User: The target is a bacterial aminoglycoside N(3)-acetyltransferase, with this sequence: MRWTMEKYIPLRDLAGCLGLKEGDKVYIASDVKRLLYSCITNQDEKDLNVFIDSLQNIVGEEGLLIFPTFNYSFCKGETFDYWKTPSKMGHLTQLALSRKDFKRTKHPIHSMTVWGRERDILCEMENKTSFGMDSPFQYMKDNHVKNLFIDVPCAHSYAFVHYVEETVGVEYRFFKDFTSNYIDQWGNSSQRTYSMYARDLEKNAVHTNFDFEKEFQEIHVMRKFTMNGVDYKIIQDMGKTFPIIEKDVRYNKSRKICTYAGQED

The starting nanobody, numbered sequentially along its chain, is: QVQLVESGGGLVQAGGSLRLSCAASGSTIDDYDVGWYRQAPGKQRDFLAVIYFDGSIKYADSVKGRFTISRDNAKNTAYLQMNSLKVEDTAVYYCAAVDEFSPPSGYWGQGTQVTVSS

Advisor: All structures and outcomes here come from computation, and none has been measured by experiment.

User: The first trial pairs Phe101→Val with Gly106→Ser, both in CDR3. What happens?

Advisor: The result is a large predicted loss, so the starting design remains the incumbent. Originally, Phe101 rests against the target's Tyr72, while Gly106 only skims the target's Arg199, Val206 and His207. The variant cannot be placed reliably on the target, so its contacts are unknown, and either replacement could be responsible.

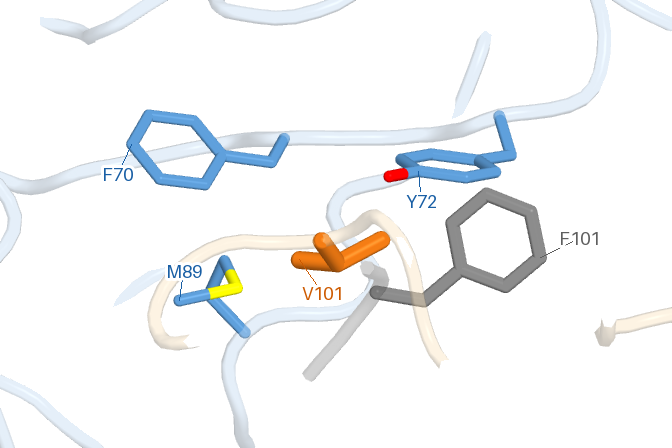
Phe101→Val is shown with the old side chain in gray, the new one in orange and the target's Phe70, Tyr72 and Met89 in blue. Each close-up shows one of several predicted models, with close polar atoms joined by dashes; only those that persist from model to model count as bonds in the text.

User: What about Glu100→Asp, also in CDR3?

Advisor: It scores about level with the incumbent and is not kept. The shorter acid preserves the salt bridges to the target's Arg173 and Arg199 and the hydrogen bond to the Arg199 backbone. It gives up a backbone hydrogen bond to Tyr72 but meets Ala198, so either length seems to fit.

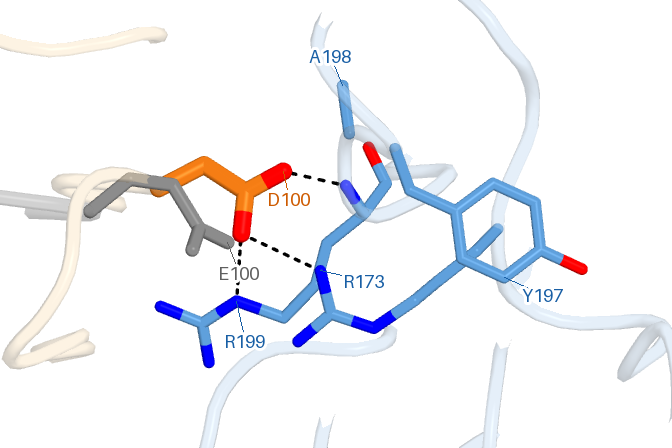
Glu100→Asp is shown with the target's Arg173, Tyr197, Ala198 and Arg199.

User: And Tyr107→Ser, at the end of that loop?

Advisor: Predicted binding is essentially unchanged, and the incumbent stays. Tyrosine and serine both merely graze the target's Val206, which suggests that the ring contributes little to the interface.

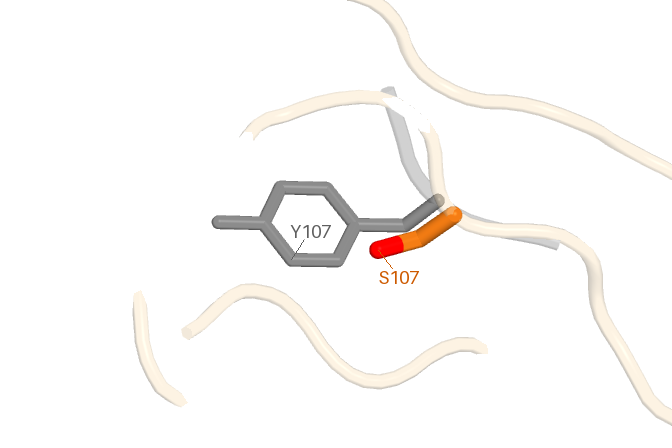
Tyr107→Ser is shown with no target residue near enough to be drawn.

User: What does Asp54→Glu do in CDR2?

Advisor: It is predicted to boost binding, and the variant becomes the incumbent. Aspartate already forms a salt bridge with Lys176 on a target strand. Glutamate keeps that bridge and also lies against the target's Lys76 and Phe178. Its extra methylene probably supplies the reach for this packing without sacrificing the charge pairing.

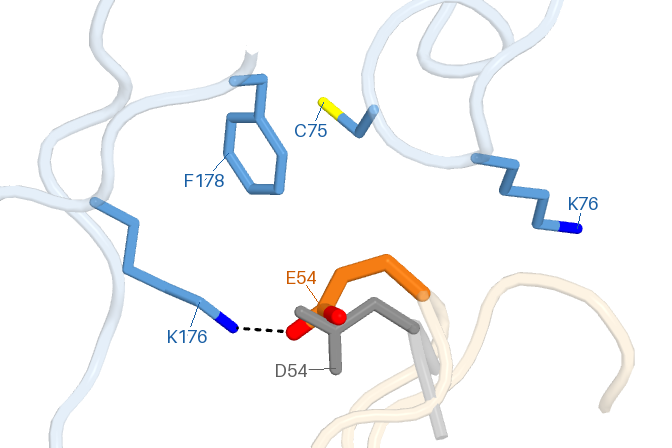
Asp54→Glu is shown with the target's Cys75, Lys76, Lys176 and Phe178.

User: The next trial combines Phe101→Arg, Ser102→Phe, Pro104→Leu and Ser105→Gly in CDR3. How does it fare?

Advisor: This is a better predicted binder, and all four replacements carry forward. Pro104 only brushes the target's His156, whereas Leu104 nestles against Ala155, Thr208, Phe210 and Ile257. It also forms a backbone-to-backbone hydrogen bond with Ala155, plausibly because leucine has the amide hydrogen that proline lacks.

Phe102 leans on the target's His156, which Ser102 hardly reaches. Gly105 exchanges serine's contact with His156 for a backbone hydrogen bond to Arg199. Arg101 stays against Tyr72, though without phenylalanine's backbone bond to it or its contacts with His110 and Met196. The new packing may explain the gain, but no single replacement can be credited.

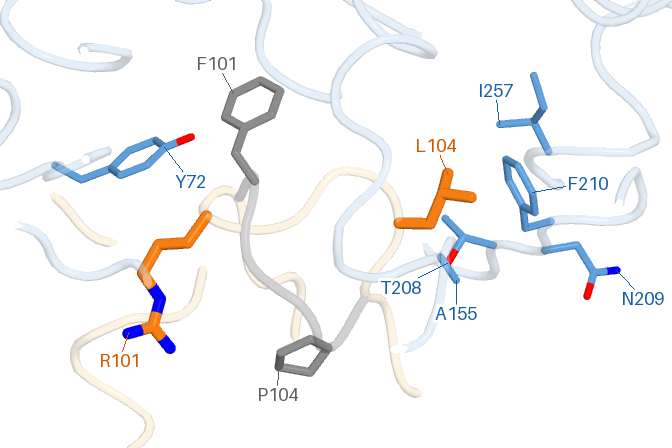
Pro104→Leu and Phe101→Arg are shown, with the old binder laid onto the new pose, near the target's Tyr72, Ala155, Thr208, Phe210 and Ile257.

User: What follows from Phe102→Gly together with Leu104→Pro?

Advisor: The pair is predicted to bind more weakly and is set aside. Glycine gives up the ring's contact with the target's His156. Proline finds His162 and Arg199 and makes a backbone hydrogen bond to Thr208, but loses the bond to Ala155 and the packing against Phe210 and Ile257. Either missing anchor could account for the drop.

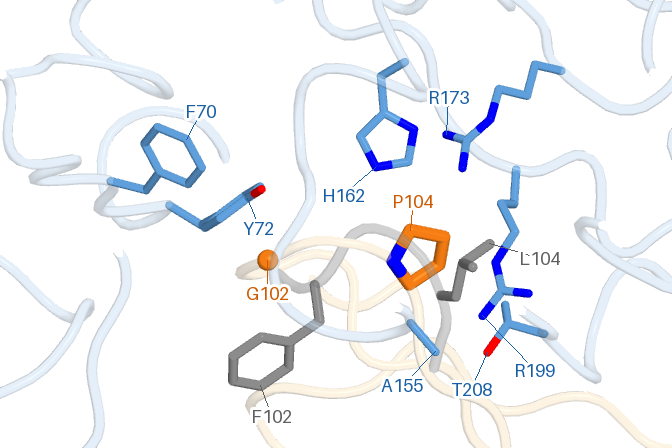
Leu104→Pro and Phe102→Gly are shown with target residues including Tyr72, Ala155, His162, Arg199 and Thr208.

User: How about Glu100→Val with Leu104→Val?

Advisor: Together they give a predicted gain and form the new incumbent. Val104 keeps the backbone bond to the target's Ala155 and the packing on Thr208 and Phe210, trading Ile257 for Asn209. Val100 simply rests on Tyr72, dropping glutamate's hydrogen bonds to Tyr72 and Arg199 and its contacts with Met196 and Ala198.

In CDR2, Tyr52 now meets the target's Phe174 and Lys176, and Phe53 reaches Phe178. The benefit may come partly from this resettling, and it cannot be assigned to either valine alone.

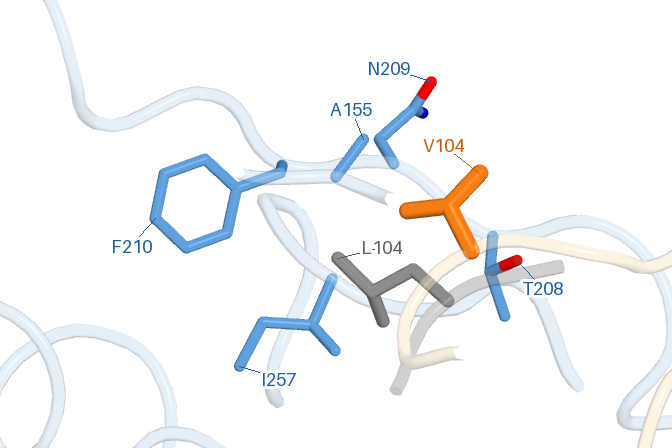
Leu104→Val is shown with the target's Ala155, Thr208, Asn209, Phe210 and Ile257.

User: What is the effect of Lys58→Ser in CDR2?

Advisor: There is no appreciable predicted change, so lysine stays. Its salt bridge with the target's Glu202 becomes a hydrogen bond from serine, and the binder's Tyr52 slips off Lys176. The positive charge appears dispensable.

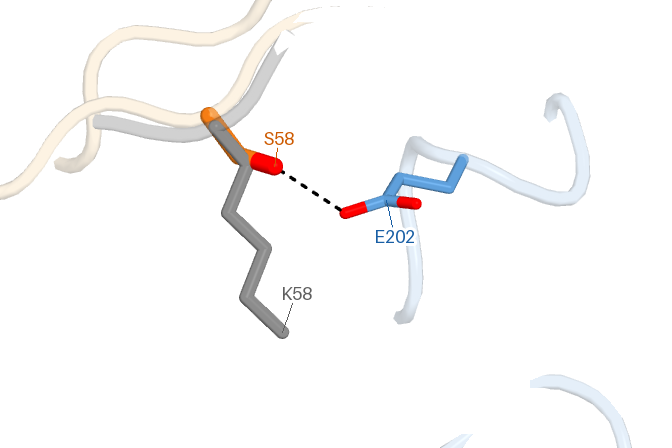
Lys58→Ser is shown with the target's Glu202.

User: And Phe53→Pro and Ser56→Thr in CDR2, combined with Pro103→Val and Gly106→Asn in CDR3?

Advisor: That variant scores far below the incumbent and is dropped. Beforehand, Phe53 sits among the target's Cys75, Lys76, Phe178 and Met196, and Ser56 hydrogen-bonds to Lys176. Pro103 lies against Ala155, His156 and His162, and Gly106 is at the edge of contact. No trustworthy pose emerges afterward. Removing an aromatic anchor or altering the loop backbones could be costly, but these effects cannot be separated.

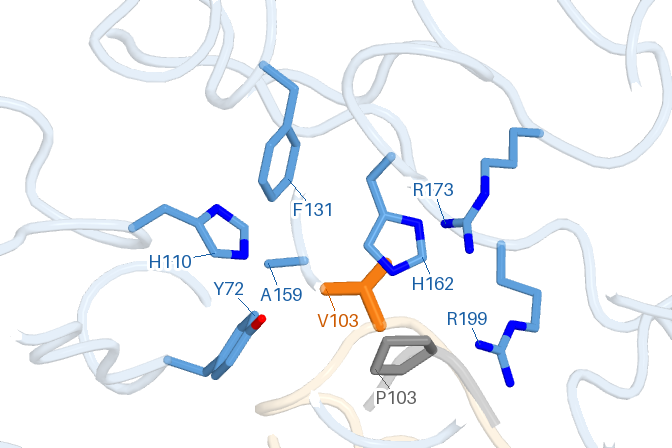
Pro103→Val is shown with target residues including Tyr72, His110, Phe131, Ala159 and His162.

User: What does Lys58→Thr give?

Advisor: It scores about the same as the incumbent and is not adopted. Threonine scarcely reaches the target's Glu202, so the salt bridge disappears, and the binder's Tyr52 and Phe53 lose Lys176 and Phe178, respectively. As with serine, the pairing with Glu202 seems to matter little.

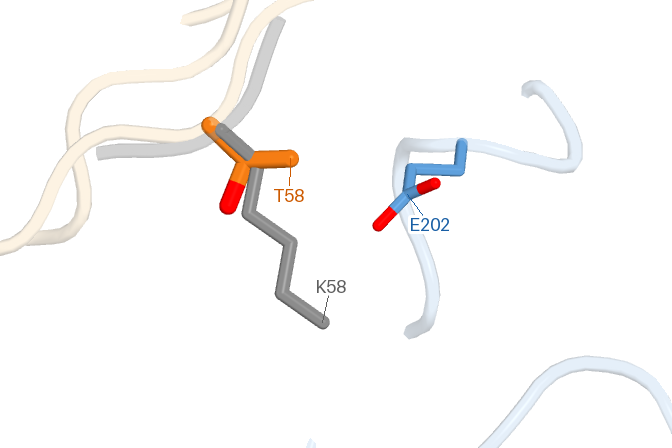
Lys58→Thr is shown with the target's Glu202.

User: What happens with Val34→Leu in CDR1, plus Val100→Glu, Arg101→Phe and Phe102→Glu in CDR3?

Advisor: The set is predicted to diminish binding, and the incumbent holds. Leu34 loses valine's faint contact with the target's Leu201. Glu100 reaches beyond Tyr72 to form salt bridges with Arg173 and Arg199. Phe101 adds Phe70, Asn71, Ile109 and His110 to the Tyr72 contact, and Glu102 hydrogen-bonds to His156, where the ring used to rest.

These richer contacts do not explain the loss. In CDR2, however, Tyr52 leaves the target's Phe174 and Lys176, and Phe53 leaves Phe178. That may offset them, as may the cost of stripping water from the new acids.

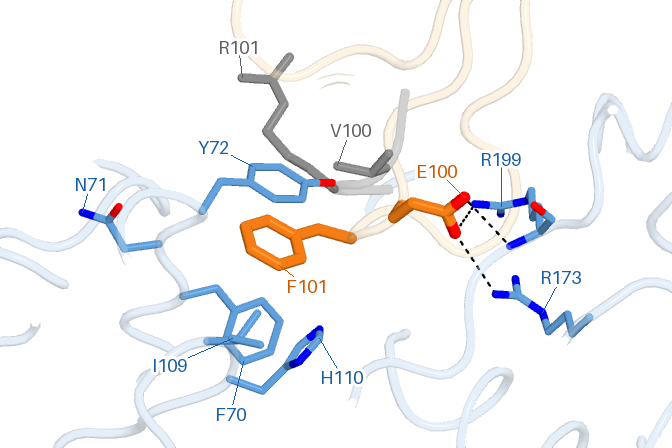
Val100→Glu and Arg101→Phe are shown with target residues including Phe70, Tyr72, His110, Arg173 and Arg199.

User: What about Gly106→Met by itself?

Advisor: It brings a large predicted loss and is not kept. Glycine only skims the target here, while methionine presses against the loop residues Asn204 and Val206. The binder's Arg45 loses its backbone hydrogen bond to Asn204, and Ala96 loses Val206, although Tyr37 gains a bond to Asn204. A side chain may crowd this junction or disfavor a backbone shape that glycine allows. That would also fit the serine and asparagine variants, though both carry other replacements.

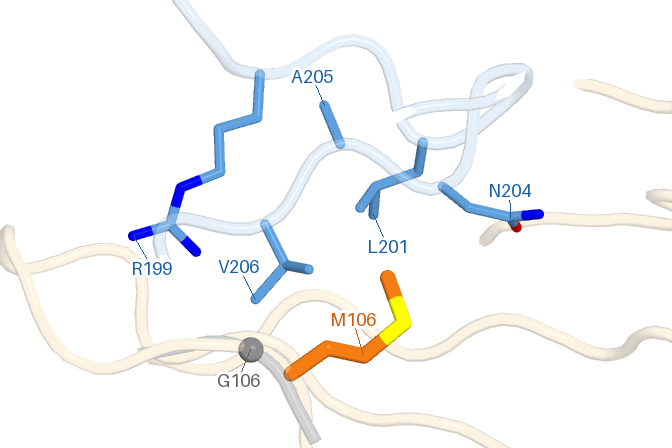
Gly106→Met is shown with the target's Arg199, Leu201, Asn204, Ala205 and Val206.

User: How does Asp33→Tyr in CDR1 compare?

Advisor: It is a much poorer predicted binder, so aspartate stays. Both residues touch the target's Leu201, and tyrosine adds Ala198. Yet the binder's Phe53 loses Phe178, and its Val104 loses Phe210. The bulky ring may shift the nanobody enough to loosen both CDR2 and CDR3.

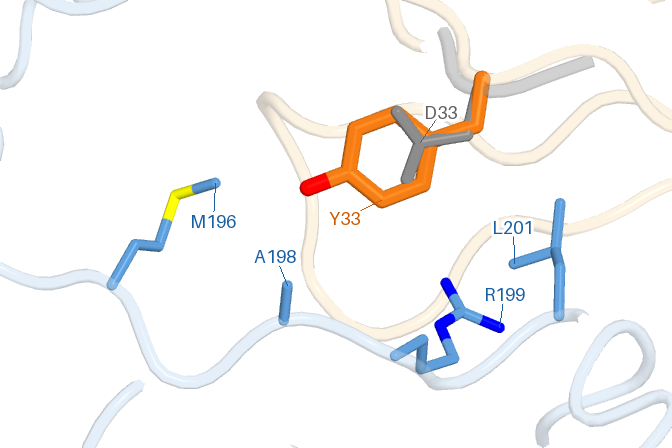
Asp33→Tyr is shown with the target's Met196, Ala198, Arg199 and Leu201.

User: And Asp31→Tyr in CDR1, along with Val100→Phe, Arg101→Ile and Pro103→Tyr?

Advisor: This combination is predicted to bind far more weakly and is discarded. Tyr31 touches the target's Tyr72, Ser73 and Lys76 but cannot keep aspartate's salt bridge to Lys76. Phe100 moves from Tyr72 to Met196 and Ala198, while Ile101 keeps Tyr72 and adds Met196. Tyr103 trades Ala155 and His162 for Met89 and Ser157, and forms a backbone bond with His156.

The unchanged Val104 loses its hold on the target's Ala155 and Thr208, including the backbone bond. The added bulk probably displaces CDR3, though no replacement is tested alone.

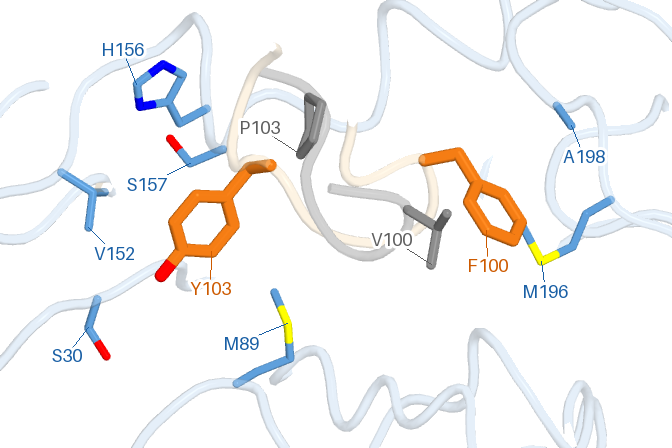
Pro103→Tyr and Val100→Phe are shown, with the old binder laid onto the new pose, near the target's Met89, His156, Ser157, Met196 and Ala198.

User: What comes of Tyr52→Gly in CDR2 with Phe102→Leu in CDR3?

Advisor: The pair scores below the incumbent and is not carried forward. Glycine has nothing to replace tyrosine's contacts with the target's Phe174 and Lys176. Leu102 still lies against His156 and adds a backbone hydrogen bond to Arg199, but the binder's Arg45 and Gly105 lose their backbone bonds to Asn204 and Thr208. The missing tyrosine ring is a plausible cause, though leucine may contribute.

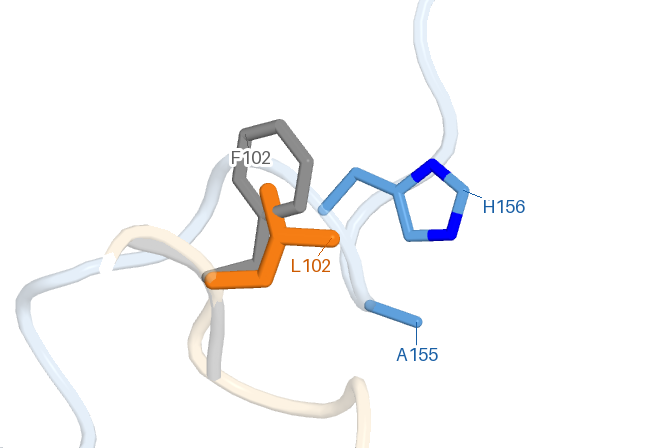
Phe102→Leu is shown with the target's Ala155 and His156.

User: Which design is best overall?

Advisor: It is the incumbent from the seventh trial, a large predicted gain over the start with a confidently modelled interface. Its net replacements are Asp54→Glu, Glu100→Val, Phe101→Arg, Ser102→Phe, Pro104→Val and Ser105→Gly.

Its sequence is: QVQLVESGGGLVQAGGSLRLSCAASGSTIDDYDVGWYRQAPGKQRDFLAVIYFEGSIKYADSVKGRFTISRDNAKNTAYLQMNSLKVEDTAVYYCAAVDVRFPVGGYWGQGTQVTVSS

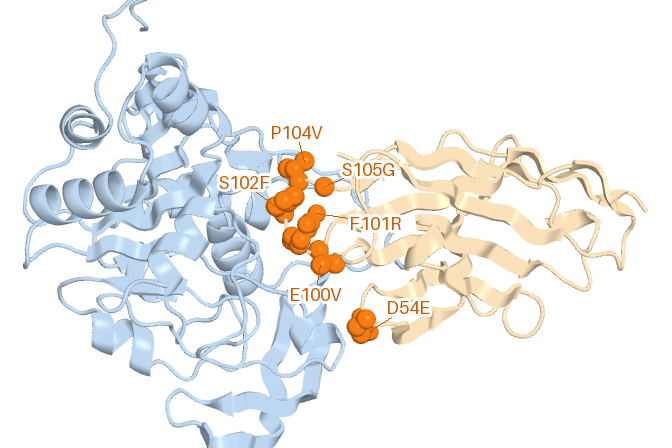
The whole final complex is shown with the target in pale blue, the binder in pale orange and the side chains that differ from the start as orange spheres.

User: So what does this target want from a binder?

Advisor: The predictions favor acids and aromatic rings around the target's Lys76, Lys176 and Phe178. The binder's Asp31 pairs with Lys76, its Glu54 pairs with Lys176, and its Tyr52 and Phe53 cover the neighboring surface. Glutamate at 54 is the only gain isolated by a single replacement.

In CDR3, they favor Val100 and Arg101 against the target's Tyr72, and Phe102 and Pro103 against His156. Position 104 suits an aliphatic residue that can pack on Phe210 and hydrogen-bond through its backbone to Ala155, followed by glycine at 105. These preferences come from combined replacements and are less certain individually.

The binder's Tyr37, Phe47, Val50, Ala96, Val98 and Trp108 provide a largely nonpolar seat for the target loop from Leu201 to Val206. Beside it, the predictions favor keeping Asp33 and Gly106 and avoiding bulk at either position. Positions 58 and 107 tolerate small polar residues. Above all, the predictions disfavor adding local contacts at the expense of anchors elsewhere.